User: The target is a YceI family protein from Cryomorphaceae: MKTILTTITAALIAVSTFAGNGDTEKTTHTVNTEKSTIFWTGKKVTGMHTGTLMLKDGTVTVKDGIPVEAMMTMNMTTIEVTDIQDAEMNGKLKGHLHSPDFFSTEENPEGVFKSTSFTPIEGAKDRMPNYTVKGMLTLKGITHEVEFPAFVAVRDNGIVANGKITIDRSKWDIKYGSSSFFEGLGDKVIYDDIDMNFVLSTK

The starting nanobody, numbered sequentially along its chain: QVQLQESGGGLVQAGGSLRLSCAASGSLSSFDTLGWYRQAPGKQRELVAVIYSEGSIYADSVKGRFTISRDNAKNTVYLQMDSLRPEDTAVYYCNAFNRRDPGRGYWGQGTQVTVSS

Advisor: Every structure and binding outcome here is a computational prediction, not a measurement.

User: The first candidate carries S53N in CDR2 and R99M in CDR3. S53 grazes target K35, while R99 hydrogen-bonds to target T37 and the E34 backbone and rests on M54. What is the net effect on binding?

Advisor: A predicted loss, so the starting design remains the parent. The complex cannot be placed reliably. Methionine cannot make arginine's hydrogen bonds, which may matter, though S53N could contribute.

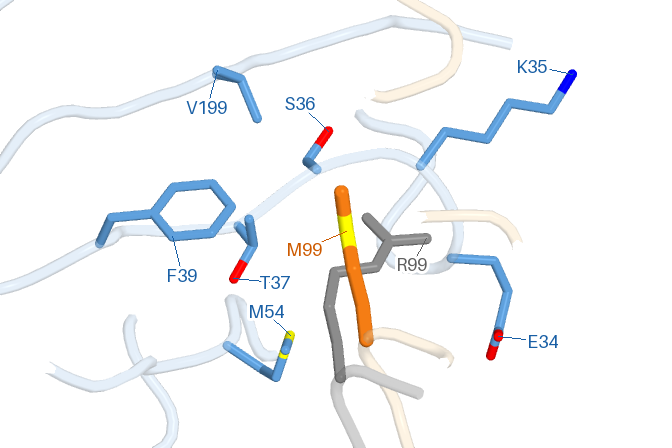
R99M near target E34, T37 and M54, with the old side chain gray, the new one orange and target residues blue. Only one of the repeated predictions is pictured each time, with dashes for its possible hydrogen bonds; the text counts only contacts that most of the models share.

User: Next are S56A in CDR2 and P102V in CDR3. S56 has no stable contact, and P102 lies against target E80 and T82. Is it true that these would impair recognition?

Advisor: True, predicted recognition suffers and the parent stays. No dependable pose emerges. Proline restricts the backbone, so replacing it may loosen CDR3.

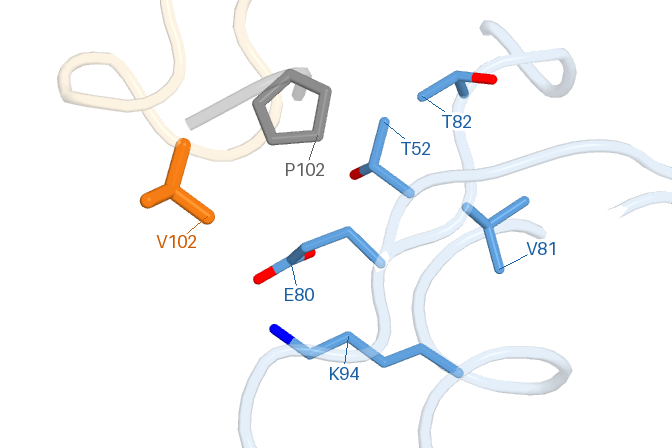
P102V, overlaid on the parent's pose, near target E80 and T82.

User: Any binding benefit from Y52W with R99K? Y52, in CDR2, touches target V199, and R99 bonds to target E34 and T37.

Advisor: No predicted benefit or harm, so the parent is kept. W52 retains V199 and adds a hydrogen bond to the target's K35 backbone. K99 bonds to the backbone of target T33 and E34 and still touches M54. Lysine plausibly substitutes as another long, positive hydrogen-bond donor.

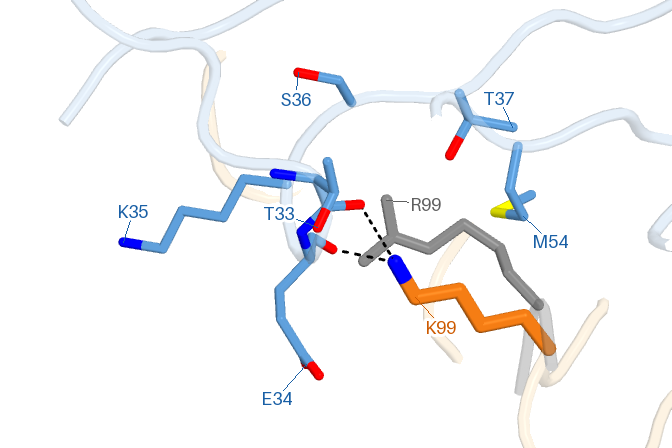
R99K near target T33, E34 and M54.

User: Do G55P and P102L compromise recognition? G55, in CDR2, makes no lasting contact, and P102 meets target E80 and T82.

Advisor: Yes, severely in the prediction, and both are dropped. The binding geometry is uncertain. Adding a proline to one loop and removing one from another could distort either.

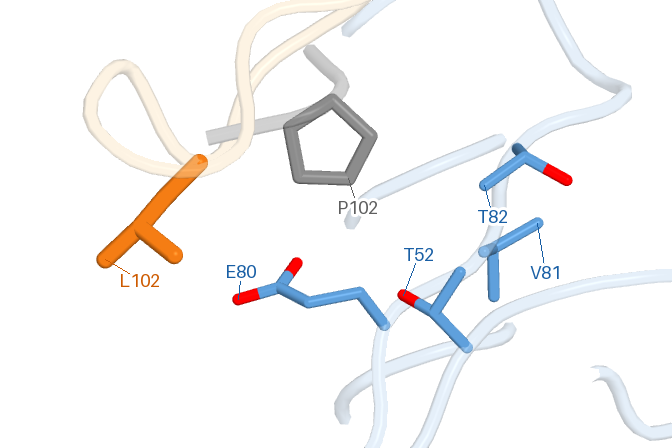
P102L, overlaid on the parent's pose, near target E80 and T82.

User: F97, in CDR3, rests on target T82, and R99 bonds to target E34 and T37. Is the F97W, R99F candidate tighter or looser than the parent?

Advisor: Much looser, as modelled, so it is discarded. There is no trustworthy pose. Phenylalanine offers no side-chain hydrogen bonds, and tryptophan may be too bulky at 97.

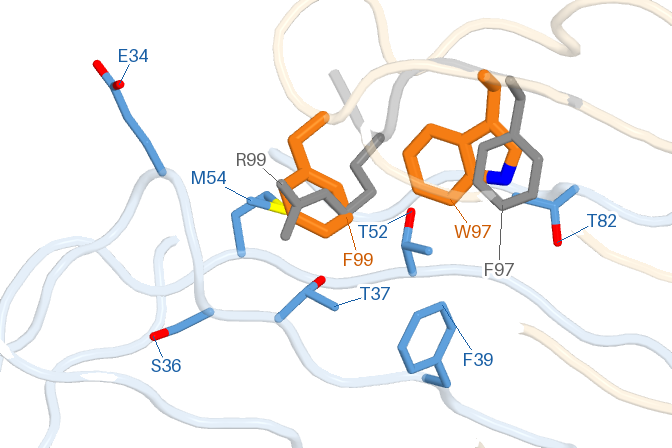
R99F and F97W near target E34, T37 and T82.

User: In CDR2, I57 lies on target F39, N197 and V199, while S56 and Y58 have no regular partners. What is the net effect of S56T, I57R and Y58F?

Advisor: A large predicted loss, leaving the parent unchanged. The candidate finds no convincing placement. I57R is a natural suspect, since it brings charge to a largely nonpolar patch, but it is not tested alone.

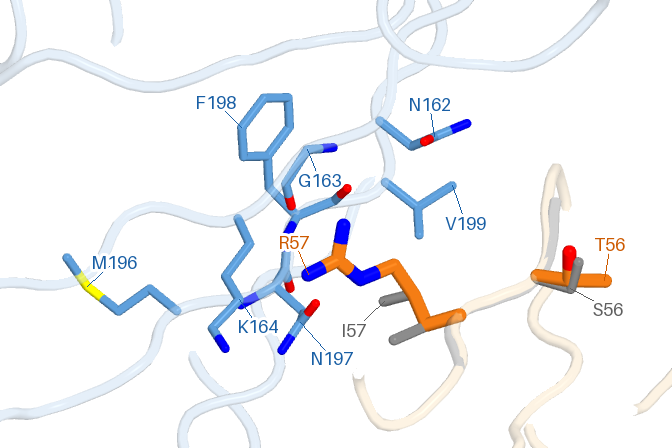
I57R and S56T, overlaid on the parent's pose, near target N197 and V199.

User: E54, in CDR2, forms a salt bridge with target K35, and R100, in CDR3, brushes target E34. Would E54K with R100P impair recognition?

Advisor: Yes, predicted recognition falls sharply, and neither is kept. The pose is unresolved. Lysine could repel K35, and proline could bend CDR3 right beside R99.

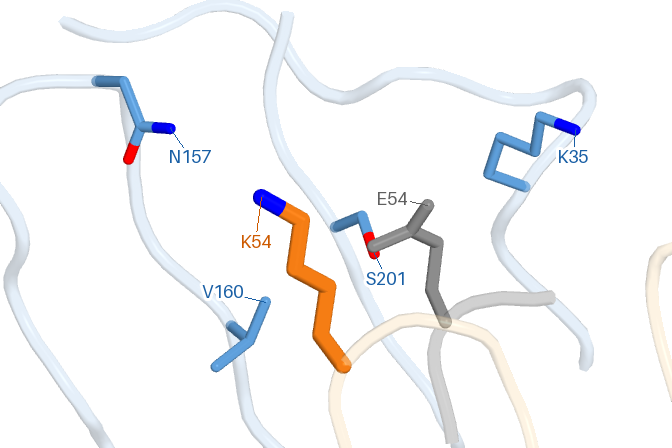
E54K near target K35.

User: Any benefit from G55Y in CDR2 and R104N in CDR3? Neither original residue holds a steady contact.

Advisor: Yes, a large predicted benefit, and this becomes the parent. Y55 settles against target N162 and V199. N104 touches target Q85 and hydrogen-bonds to its backbone, while framework R45 gains a bond to Q85 too. Two idle positions now engage separate patches, so both may contribute.

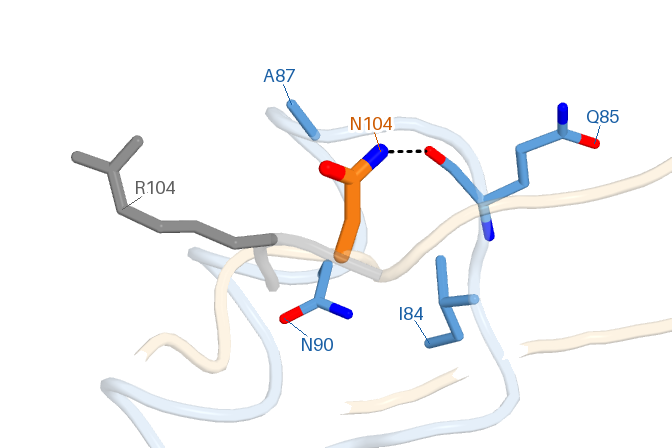
R104N near target Q85, A87 and N90, with the old binder overlaid on the new pose.

User: V50, in CDR2, contacts target F39, and F97 now covers target E80 and T82. Do V50A and F97K compromise recognition?

Advisor: Yes, heavily in the model, so the parent stands. A50 loses F39, K97 only skims T82, and N104 lets go of target Q85. Alanine is probably too short, and lysine lacks the ring's flat packing face.

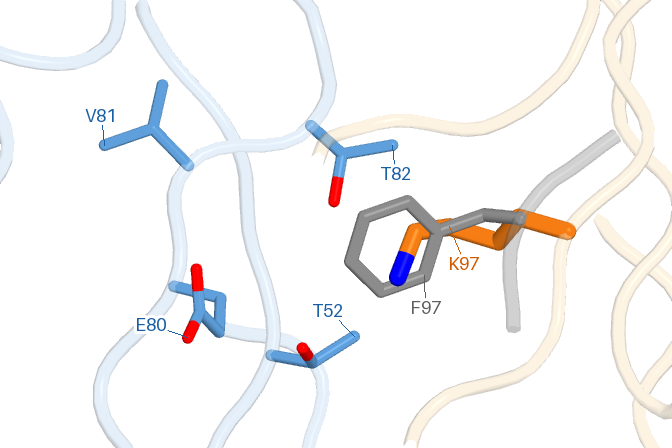
F97K near target E80 and T82.

User: Y52 now lies along target K35 to T37 and V199, bonding to the E34 and S36 backbone. Y55 touches target N162 and V199. Is Y52R with Y55R tighter or looser?

Advisor: Far looser by prediction, and it is set aside. No reliable complex forms in the model. Two positive charges probably suit nonpolar V199 and nearby target K35 poorly.

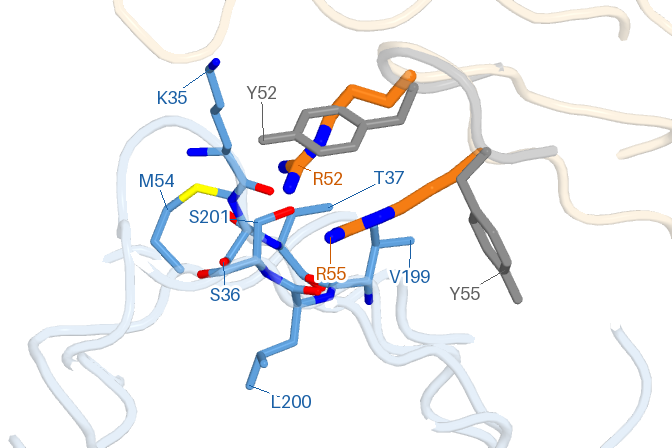
Y52R and Y55R, overlaid on the parent's pose, near target K35, T37 and V199.

User: What is the net effect of V50A with Y55V? V50 meets target F39, and Y55 meets target N162 and V199.

Advisor: A predicted loss, so the parent holds. V55 keeps both partners, but A50 again loses F39. That repeated gap suggests valine's bulk matters at 50, though the smaller residue at 55 may also cost something.

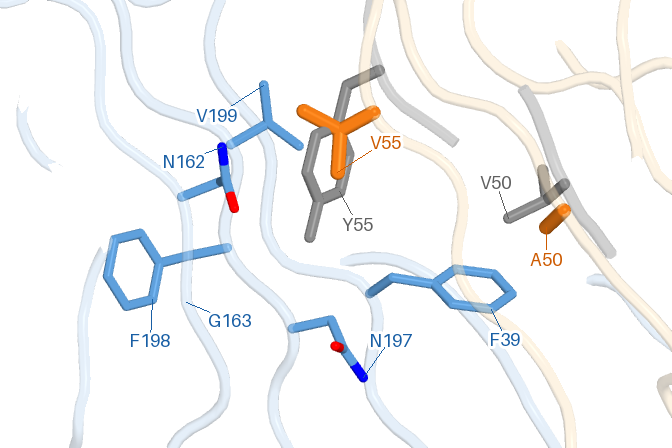
Y55V and V50A near target F39, N162 and V199.

User: Next come Y52I, E54G and, in CDR3, G103S. Y52 has its target backbone bonds and V199 contact, E54 now just grazes target R155, and G103 brushes target V81 and N90. True that these would impair recognition?

Advisor: Not true. Predicted recognition improves, making this the parent. I52 gives up the hydrogen bonds but sits against target T37, F39 and V199, while G54 and S103 make no stable contacts. Framework Y37 gains a bond to target T50. Nonpolar packing at 52 may explain the gain, though no mutation is isolated.

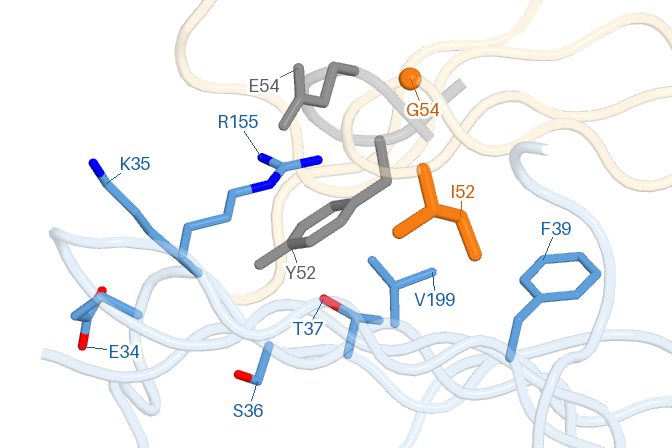
Y52I and E54G near target T37, F39, R155 and V199.

User: Any benefit from Y55S with R99Q? Y55 covers target N162 and V199. R99 bonds to the backbone of target T33 and E34, salt-bridges E34 and touches M54.

Advisor: None. The pair is a major predicted liability and is dropped. S55 retains only V199. Q99 bonds to target T37 but loses the backbone bonds and salt bridge. Less packing surface and the missing charge probably both hurt.

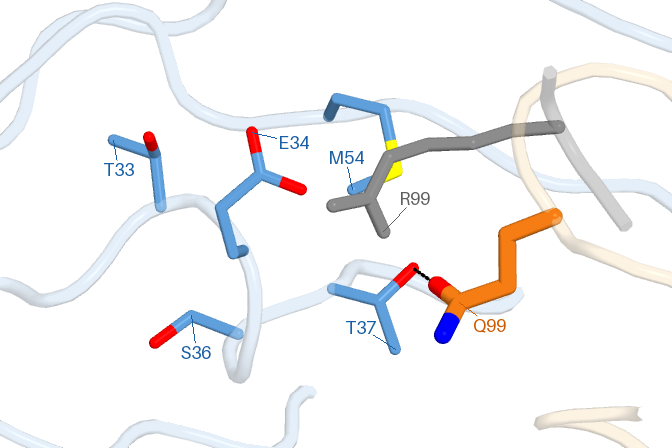
R99Q near target E34, T37 and M54.

User: V50 touches target F39, and F97 spans target T52, E80 and T82. Do V50H and F97W compromise recognition?

Advisor: Yes, greatly in the prediction, so the parent stays. H50 still meets F39, but framework L47 loses it, and W97 keeps only T82. The larger side chains seem to disturb a close fit.

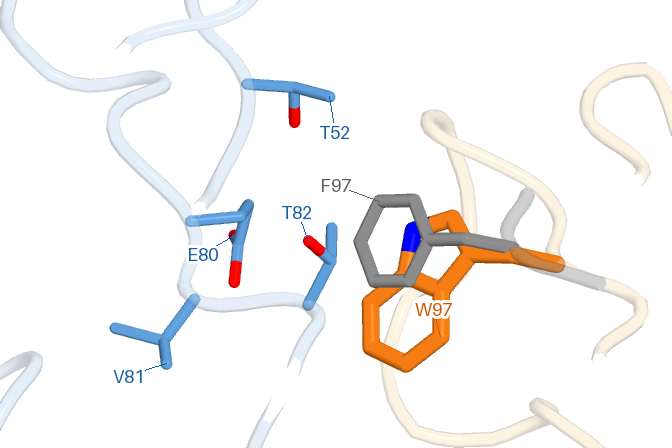
F97W near target T52, E80 and T82.

User: I52 sits on target T37, F39 and V199, and R99 pairs with target E34. Is I52P with R99H tighter or looser?

Advisor: Predicted to be much looser, and not carried forward. P52 hardly reaches V199. H99 bonds to the backbone of target E34 and S36 but forms no salt bridge. Proline likely leaves the patch uncovered, and histidine is shorter than arginine and mostly neutral.

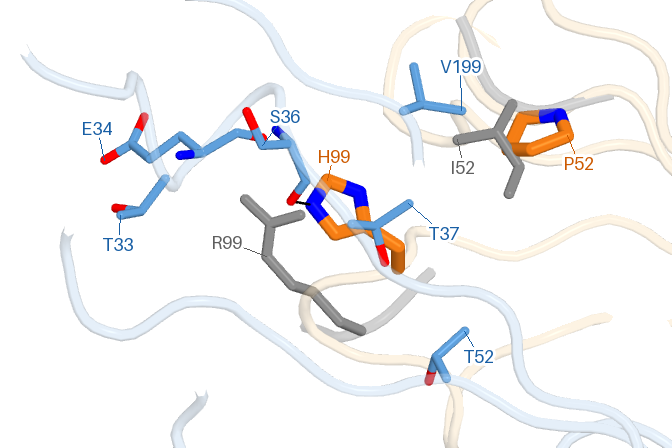
R99H and I52P near target E34, S36 and V199, with the old binder overlaid on the new pose.

User: What is the net effect of T33V, Y55G and R99L? Binder T33, in CDR1, touches target F39, Y55 covers target N162 and V199, and R99 bonds around target E34.

Advisor: A large predicted loss, so nothing is kept. V33 holds F39, but G55 only brushes V199, and L99 touches target T37 and M54 without hydrogen bonds. Both the tyrosine's surface and the arginine's polar grip are probably missed.

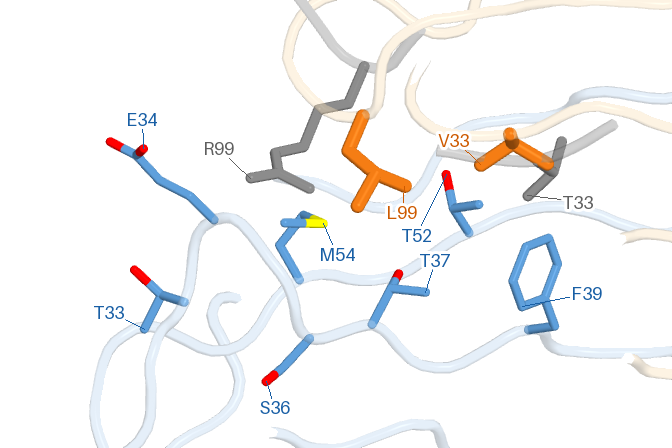
R99L and T33V near target T37, F39 and M54.

User: I52 contacts target T37, F39 and V199, while S103 has no steady partner. Would I52M with S103G impair recognition?

Advisor: No, predicted recognition improves, and this is the new parent. M52 keeps those contacts and adds target N197 and F198, and Y55 gains a hydrogen bond to N197. The restored G103 makes only glancing contacts. Methionine's flexible reach plausibly fills the patch better, though glycine may help CDR3 settle.

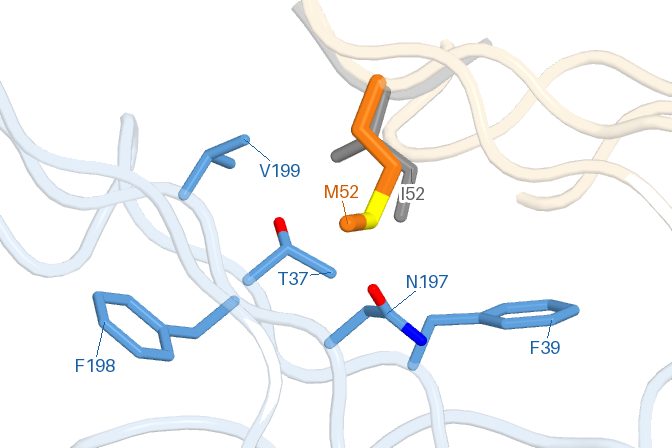
I52M near target T37, F39, N197, F198 and V199.

User: Any benefit from T33S, M52E and R100N? Binder T33 lightly touches target T37, F39 and T52, M52 fills its patch around target F39 and V199, and R100 salt-bridges target E34.

Advisor: None. The predicted harm is large, and the parent stays. E52 bonds to T37 and touches F39 but loses target N197 through V199. N100 forfeits the salt bridge, and S33 just skims F39. Charge on a nonpolar patch and a broken ion pair are likely costs.

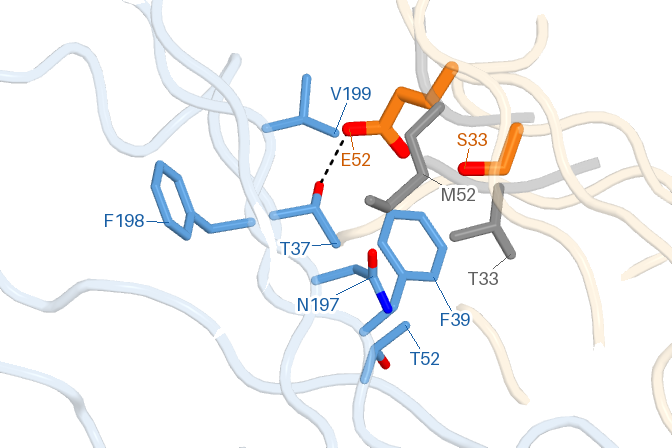
M52E and T33S near target T37, F39 and V199.

User: Which design is best overall?

Advisor: The one carrying Y52M, E54G, G55Y and R104N, predicted to bind far better than the start, with a confidently modelled interface: QVQLQESGGGLVQAGGSLRLSCAASGSLSSFDTLGWYRQAPGKQRELVAVIMSGYSIYADSVKGRFTISRDNAKNTVYLQMDSLRPEDTAVYYCNAFNRRDPGNGYWGQGTQVTVSS

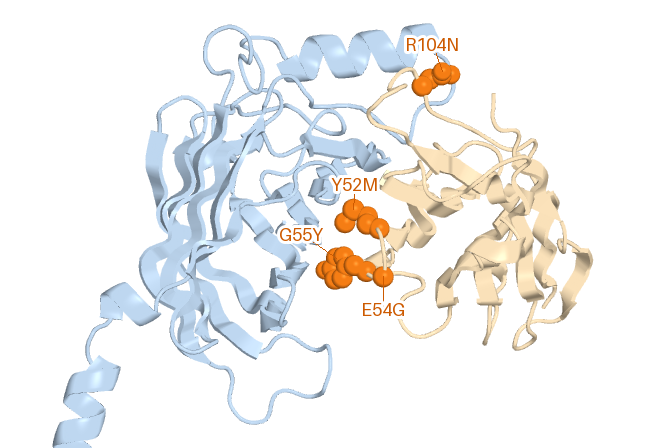
The final complex, target pale blue and binder pale orange, with side chains that differ from the start as orange spheres.

User: What does this target want from a binder?

Advisor: The predictions favor uncharged packing on the strands around target F39 and V199: valine at binder position 50, methionine at 52, tyrosine at 55 and isoleucine at 57, supported by framework L47. In CDR3, they favor a long, positive donor at 99 for the loop around target E34, R100 to pair with E34, and F97 and P102 against the patch around E80 and T82. N104 meets target Q85, as do framework R45 and W107.

They disfavor charge at 52, 55 or 57, shrinking or enlarging 50, tryptophan or lysine at 97, neutral residues at 99, new prolines in these loops and replacing P102. Because every candidate combines mutations, each single-position preference remains an inference.